Scientist: How does an antibody grip a surface where glutamates and lysines lie right beside tryptophans and aliphatic side chains? That is the problem posed by this bacterial DUF4258 domain-containing protein.

The target sequence is: MLKEREISEEWVWRTINNSDWENIGEDNNIHYFKSIVEHKEQVLHVVVNPHISPKKVVTVFFDRRARRQK

The starting antibody Fv is: VH: QVQLVQSGAEVKKPGASVKVSCKASGYTFTSYIVNWVRQAPGQGLEWMGWIDPSDGNTDYAQKVQGRVTMTADTSTSTAYMDLRSLRSDDTAVYYCARTMPFPTDDSEDVWGQGTTVTVSS VL: DIVMTQTPLSLSVTPGQPASISCKSSQSVEGKFEFTLLYWYLQKPGQPPQLLIYEVSNRASGVPDRFSGSGSGTDFTLKISRVEAEDVGIYYCMQSRQTPFTFGQGTKVEIK

A model of the two together, with the target as the first chain:
């Protein structure tokens, strides 16, 4: 997952713990967003399934469409 | 197999420096942070800091800030911890580790074997 | 810094009896949306630490089901339902909610 997308574990940790914004999506997963200065200020989008134990990161990617809502 | 292998034991005098190496294998070195944790004789575990090999970013515990430099050589998949101005209370076993699991399929907890650093006058 | 406080610091247990270790944090280690980055490690004599429990209550691979974790907020507990000789060592709680990552002082578990 991380190696295949060239994404640092620290960026995921940072995004989960200190996101710029977050929401509950229509998929009922948690969505975290953070601009990553080390990666051209692109927005890292982390999706977490909170309905299983342990909670797991389902998807991580740089999201070019992401915009902060309201 | 995810593995972290550390350099051998060191004996130093106060005021000297020590550089411990940590060679990683079995995973994509640049994707995961490397933590450094030490343990003084008969004492508990103390986190010293981490390095992100992808960008060279570090975060150091305040107790060692100013005396420690953590680096990573991506061409050899090796992390280094350089501790300067050694004191007798820096005597400890020093571990490198991947110790920050969060819920991904790639999460693993792996520790190096430890490097004993003895600082004595 | 988040201070992690373990009690007791030493525990002498008759084989087959339960053991319980408390870990209290000086501030909440709960992340946004229910992430609680609270971990338990066992350090057996002469070995590096090894992960037992992650995210409060989830056993790491190969960890027997006699180990269980619980808690929330600032109060966490590790339980061993039936202590065996191989469980001897020092147990640490640890948080990765924020840097610096911090460990409890350790709880030494011995067989009496």
């Amino acid at each position: 997952m991380l190696k295949e997308r060239e994404i640092s574990e620290e960026w995921v940790w940072r995004t989960i713990n200190n996101s710029d914004w977050e929401n509950i999506g229509e998929d009922n997963n948690i969505h975290y967003f953070k601009s990553i200065v080390e990666h051209k200020e692109q927005v890292l989008h982390v999706v977490v399934n909170p309905h299983i134990s342990p909670k797991k990161v389902v998807t991580v990617f740089f999201d070019r469409r992401a915009r902060r809502q309201k | 197999q995810v593995q972290l292998v550390q350099s051998g034991a060191e004996v130093k005098k106060p005021g000297a420096s020590v550089k411990v190496s940590c060679k990683a294998s079995g995973y994509t070195f640049t994707s995961y942070i490397v933590n450094w944790v030490r343990q003084a004789p008969g004492q508990g575990l103390e986190w010293m800091g981490w390095i992100d090999p992808s960008d060279g970013n570090t975060d150091y515990a305040q107790k060692v800030q100013g005396r420690v430099t953590m680096t990573a050589d991506t061409s050899t998949s090796t992390a280094y911890m350089d501790l300067r101005s050694l004191r007798s209370d820096d005597t400890a076993v020093y571990y490198c580790a991947r110790t920050m699991p969060f819920p991904t399929d790639d999460s693993e907890d792996v520790w190096g074997q430890g490097t004993t650093v003895t600082v004595s006058s | 810094d988040i201070v992690m406080t373990q009690t007791p610091l030493s525990l002498s247990v008759t084989p087959g009896q339960p053991a319980s270790i408390s870990c209290k944090s000086s501030q909440s280690v709960e992340g946004k949306f229910e992430f609680t980055l609270l971990y338990w490690y066992l350090q057996k004599p002469g070995q590096p630490p090894q992960l037992l429990i992650y995210e409060v209550s989830n056993r790491a691979s190969g960890v027997p089901d006699r180990f269980s974790g619980s808690g929330s907020g600032t109060d966490f507990t590790l339980k061993i339902s039936r202590v065996e000789a191989e469980d001897v060592g020092i147990y640490y709680c640890m948080q990765s909610r924020q840097t610096p990552f911090t460990f409890g002082q350790g709880t030494k578990v011995e067989i009496k």

Colleague: It has to cover the nonpolar groups while leaving the charged ones a partner or access to water. Every structure and binding effect I describe is computed, and none is measured. Numbering runs sequentially along each chain, not by an antibody scheme. Each step makes swaps in the template, meaning the best design so far, and is compared with it.

Scientist: What happens with heavy S31D + light K32Y?

Colleague: It scores far below the template. Light K32 has a salt bridge to target E22 and a hydrogen bond to target S19, while heavy S31 bonds backbone to backbone with target E9. The variant has no reliable pose, so I can only infer that losing the bridge, or putting an acid near a glutamate, is costly.

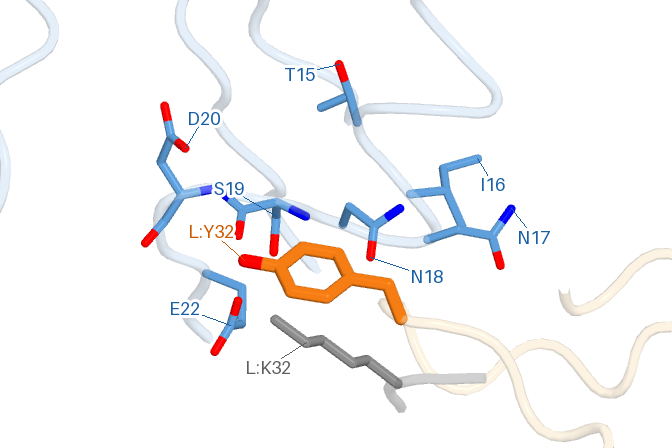
Light K32Y is laid onto the template's pose near target S19 and E22, with the old side chain gray, the new one orange and target residues blue. Each close-up shows one of several predicted models, with close polar atoms joined by dashes; some don't hold up in repeat predictions, and the text doesn't count them.

Scientist: And heavy Y32D + light E34Y?

Colleague: That pair underperforms in silico. In the template, heavy Y32 rests against target L2 and E9, and light E34 against target K55. The new contacts are uncertain, but trading a ring for a carboxylate beside target E9 plausibly replaces packing with repulsion.

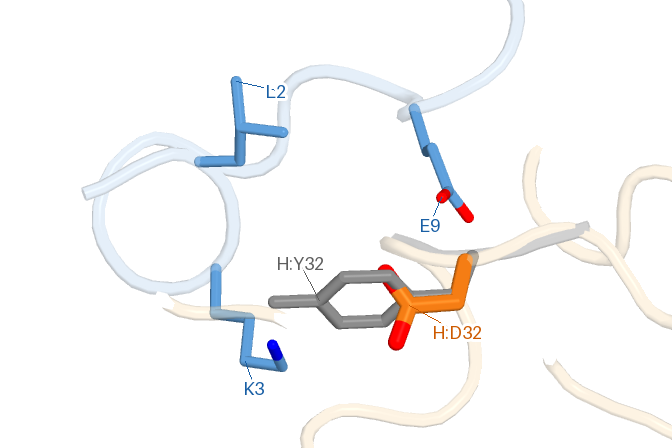
Heavy Y32D is shown with target L2, K3 and E9.

Scientist: What about heavy D52N + light E34G?

Colleague: It outperforms the template by a wide margin in silico, and both swaps carry forward. Heavy D52 holds a negative charge close to target E10. Asparagine, similar in shape but neutral, keeps the hydrogen bond to target S8 and adds one to that glutamate. Light G34 exchanges packing against target K55 for a backbone hydrogen bond to it. Either change could explain the gain.

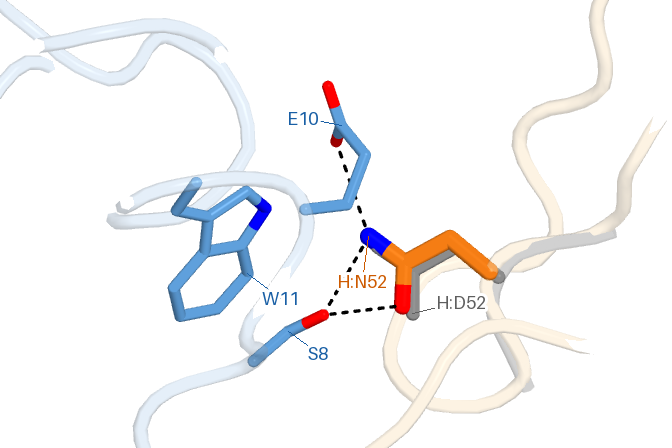
Heavy D52N appears beside target S8, E10 and W11.

Scientist: How does heavy N52Y + light T99I fare?

Colleague: It is predicted to be severely damaging. Heavy Y52 leans on target S8 but loses both of asparagine's hydrogen bonds, and the backbone bond from heavy S31 to target E9 also goes. Light position 99 touches target W13 either way, so the bulky tyrosine is the likelier cause.

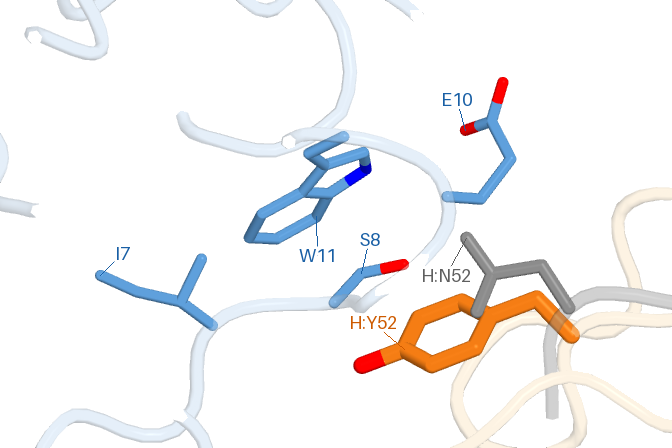
Heavy N52Y is drawn with target I7, S8, E10 and W11.

Scientist: Suppose the step is heavy S31L + light F35Q?

Colleague: It scores below the template. Heavy L31 gains contact with target K3, E6 and I7. Light F35, however, covers target I16, V48 and K55, whereas glutamine offers only a hydrogen bond to target Y32. That bond probably cannot repay the lost nonpolar packing.

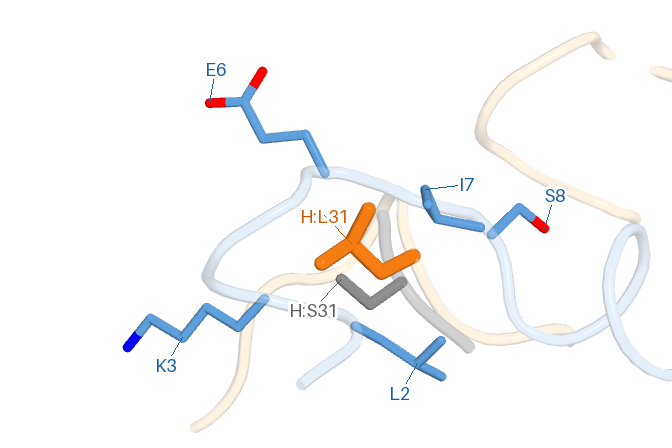
Heavy S31L is shown near target K3, E6 and I7.

Scientist: What comes of heavy Y32H + heavy I33L?

Colleague: This variant underperforms in silico. Histidine hydrogen-bonds to target E9 but gives up tyrosine's contact with target L2. Heavy L33 lacks isoleucine's backbone bond to target E9, and heavy N52 lets go of target E10. Together the swaps seem to disturb the fit around these glutamates.

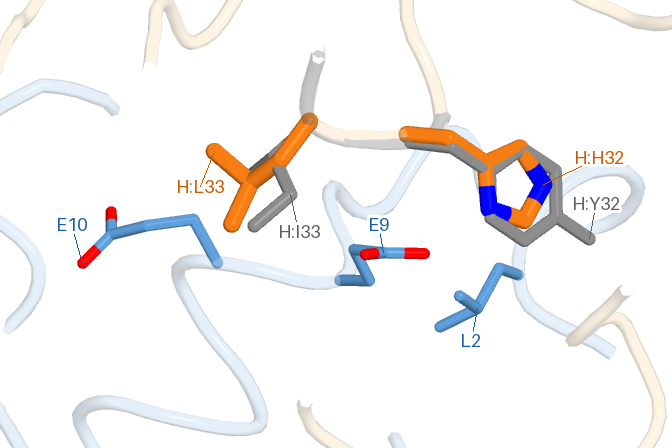
Heavy Y32H + heavy I33L are drawn with target L2, E9 and E10.

Scientist: And heavy D55K + light S96E?

Colleague: The prediction is strongly damaging. Heavy D55 sits near the like charges of target E10 and E38, but it also hydrogen-bonds to target W11, and lysine cannot accept such a bond. Light S96 has a backbone bond to target W13, where glutamate may fit poorly. Without a dependable pose, both explanations are tentative.

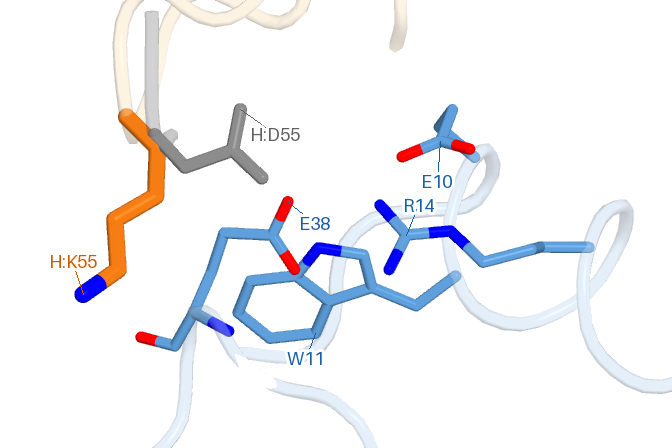
Heavy D55K is overlaid on the template's pose near target E10, W11, R14 and E38.

Scientist: Where does heavy S31M + heavy W50Y land?

Colleague: About level with the template, which stays. Methionine reaches target L2, K3 and E6, while tyrosine keeps tryptophan's contact with target E10 but not target W13. Heavy Y32 and I33 also shed some packing, so gains and losses may cancel.

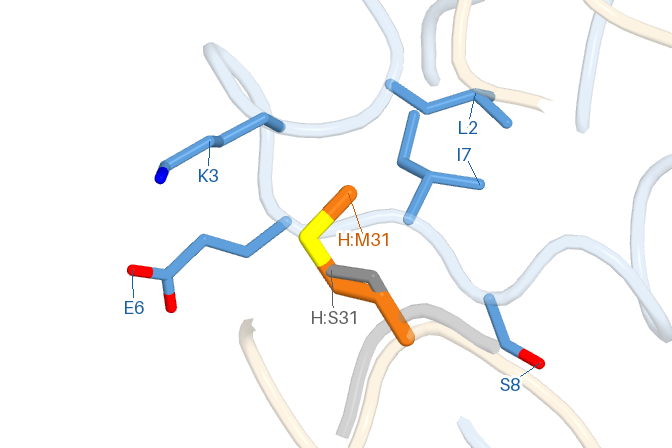
Heavy S31M appears with target L2, K3 and E6.

Scientist: What does heavy I33R + heavy F102W do?

Colleague: It scores far below the template. Heavy I33 lies against target E9 and E10, and heavy F102 nestles among target V12, W13, I16 and V57. The variant cannot be placed with confidence. Both replacements are larger, so crowding may outweigh any attraction between arginine and the glutamates.

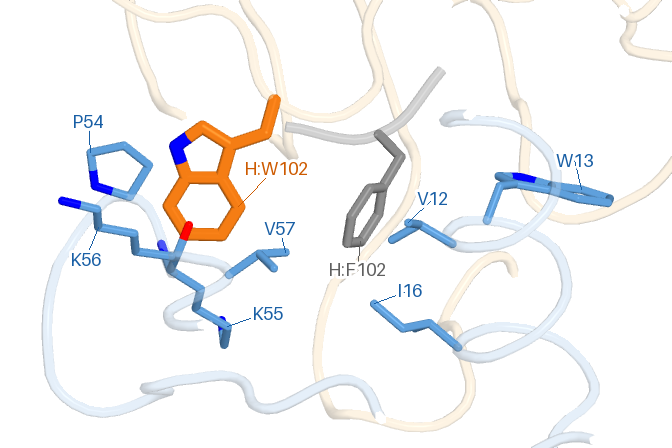
Heavy F102W is superimposed on the template's pose beside target V12, W13, I16 and V57.

Scientist: How about heavy S54L + light L37F?

Colleague: This step is predicted to be advantageous and becomes the template. Heavy S54 only grazes target S8 and W11, whereas leucine packs against both and against target I7. Likewise, light F37 turns a glancing approach to target W13 and N17 into packing, and light R97 gains a backbone bond to target N17. Both swaps appear to fill spare room.

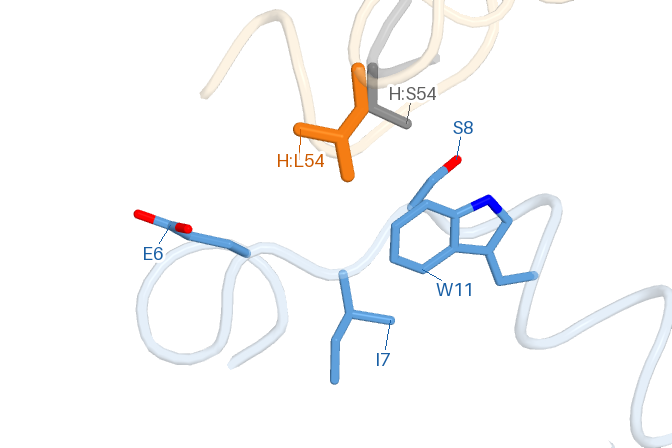
Heavy S54L is shown with target I7, S8 and W11.

Scientist: And heavy S31L + light K32N?

Colleague: The pair is predicted to be tolerated, with no real change, and is not kept. Leucine touches target E6, while heavy T28 loses target K3. Light N32 retains the backbone bond to target Y32 but drops the salt bridge to target E22, which suggests that the bridge alone does not explain the first step.

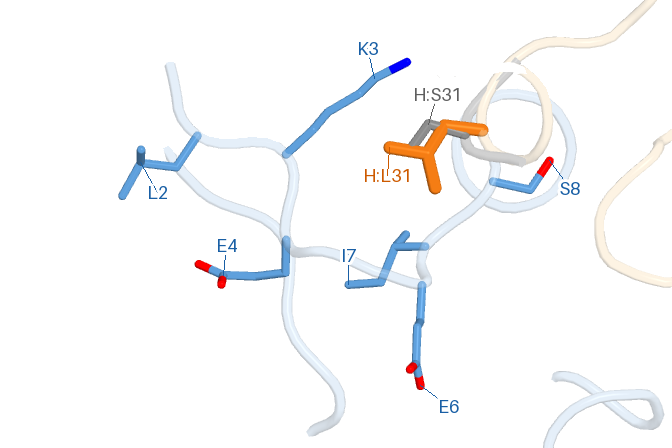
Heavy S31L is drawn near target K3, E6 and I7.

Scientist: What follows from light F33D + light N58S?

Colleague: It underperforms in silico. Light F33 spreads across target E22, I24, I30 and Y32. Aspartate keeps only target I30 and brings a negative charge close to target E22, while light S58 loses the hydrogen bond to target S53. Lost packing and repulsion probably matter, though the swaps are not separated.

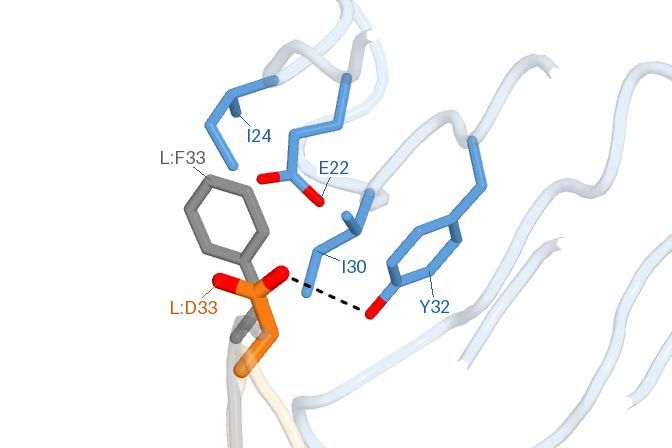
Light F33D appears among target E22, I24, I30 and Y32.

Scientist: What about heavy L54S + light R97L?

Colleague: That scores below the template. Serine surrenders leucine's packing against target I7, S8 and W11, and light L97 loses arginine's hydrogen bonds to target N17, hardly reaching the surface. Either loss could be responsible.

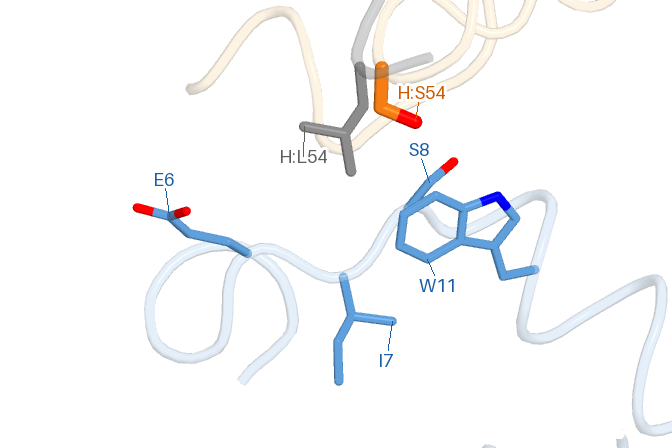
Heavy L54S is shown beside target I7, S8 and W11.

Scientist: How does heavy P101L + light G31K compare?

Colleague: It outperforms the template in silico and replaces it. Leucine keeps proline's contact with target E9 and adds target W13. Light G31 has no consistent contact, but lysine bridges to target E22, bonds to the backbone of target I16 and lies against target Y32. Light K32 loses its own contacts there, so the new lysine seems to take over its job. Heavy F102 and light F35 also pack more widely, and neither swap can claim sole credit.

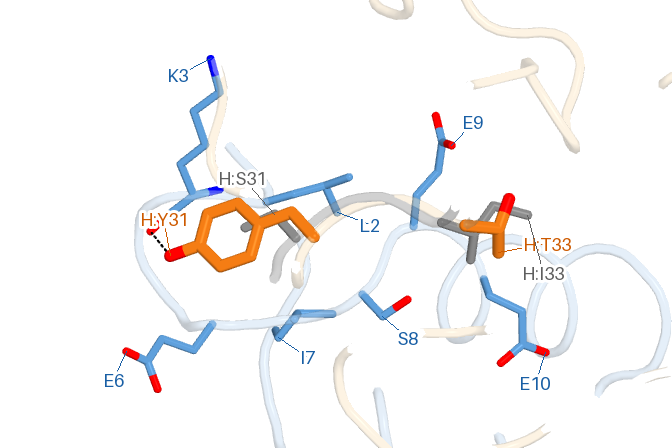
Heavy S31Y + heavy I33T are drawn with target L2, K3, E6, E9 and E10.

Scientist: Taking the steps in their proper order, heavy S31Y + heavy I33T comes just before that one, on the template that still has heavy P101 and light G31. How does it fare?

Colleague: It is predicted to be damaging. Tyrosine adds packing against target L2, K3 and E6, but threonine loses isoleucine's backbone bond and packing at target E9, which may matter more. It is dropped, and heavy P101L + light G31K then carries forward as described.

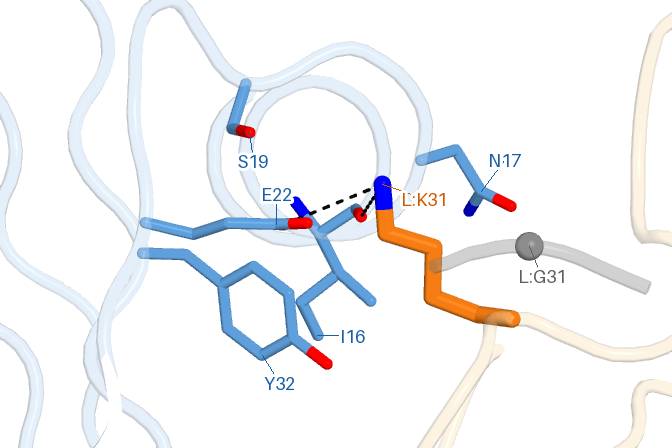
Light G31K appears with target I16, E22 and Y32.

Scientist: And heavy I33L + light N58Y?

Colleague: It scores about the same, so the template stays. Heavy L33 loses packing against target E9 but here keeps the backbone bond, so leucine need not break it. Light Y58 adds target S53 to the existing contact with target P54, while light K31 loses its bond to target I16.

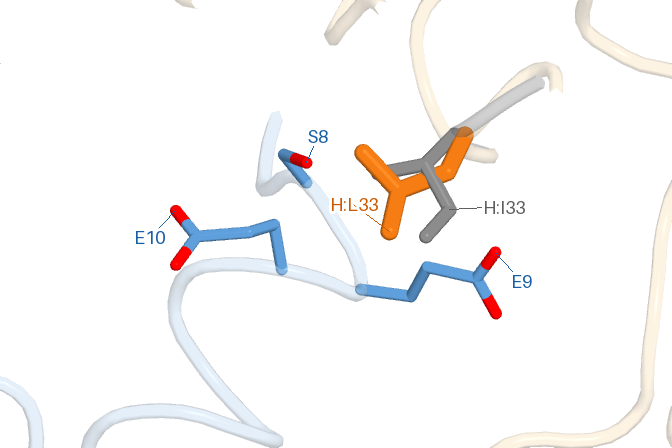
Heavy I33L is shown with target S8, E9 and E10.

Scientist: Which design is best overall?

Colleague: The one carrying heavy D52N + S54L + P101L and light G31K + E34G + L37F. It scores far above the start, with a confidently predicted interface.

Its sequence is: VH: QVQLVQSGAEVKKPGASVKVSCKASGYTFTSYIVNWVRQAPGQGLEWMGWINPLDGNTDYAQKVQGRVTMTADTSTSTAYMDLRSLRSDDTAVYYCARTMLFPTDDSEDVWGQGTTVTVSS VL: DIVMTQTPLSLSVTPGQPASISCKSSQSVEKKFGFTFLYWYLQKPGQPPQLLIYEVSNRASGVPDRFSGSGSGTDFTLKISRVEAEDVGIYYCMQSRQTPFTFGQGTKVEIK

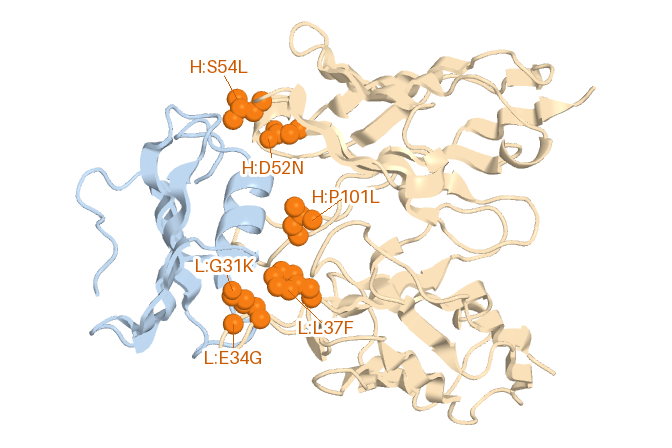
The final complex shows the target in pale blue and the binder in pale orange, with side chains that differ from the start as orange spheres.

Scientist: So what does this target want from a binder?

Colleague: The predictions favor nonpolar cover over target V12, W13, I16 and V57, supplied by heavy L101 and F102 and light F35, with light F37 nearby and heavy L54 against target W11. Near target S8, E9 and E10, they favor a compact neutral amide at heavy 52 and intact backbone bonds from heavy 31 and 33. On the light chain, they favor lysine at 31 for target E22, glycine at 34 for target K55 and arginine at 97 for target N17.

They disfavor new acids beside the target's glutamates, polar replacements for light F33 or F35, and bulk at heavy 52. Reversing a charge is no sure gain when the old side chain makes a hydrogen bond, and extra contacts at heavy 31 never accompany an improvement. Because the swaps come in pairs, each single-position preference remains an inference.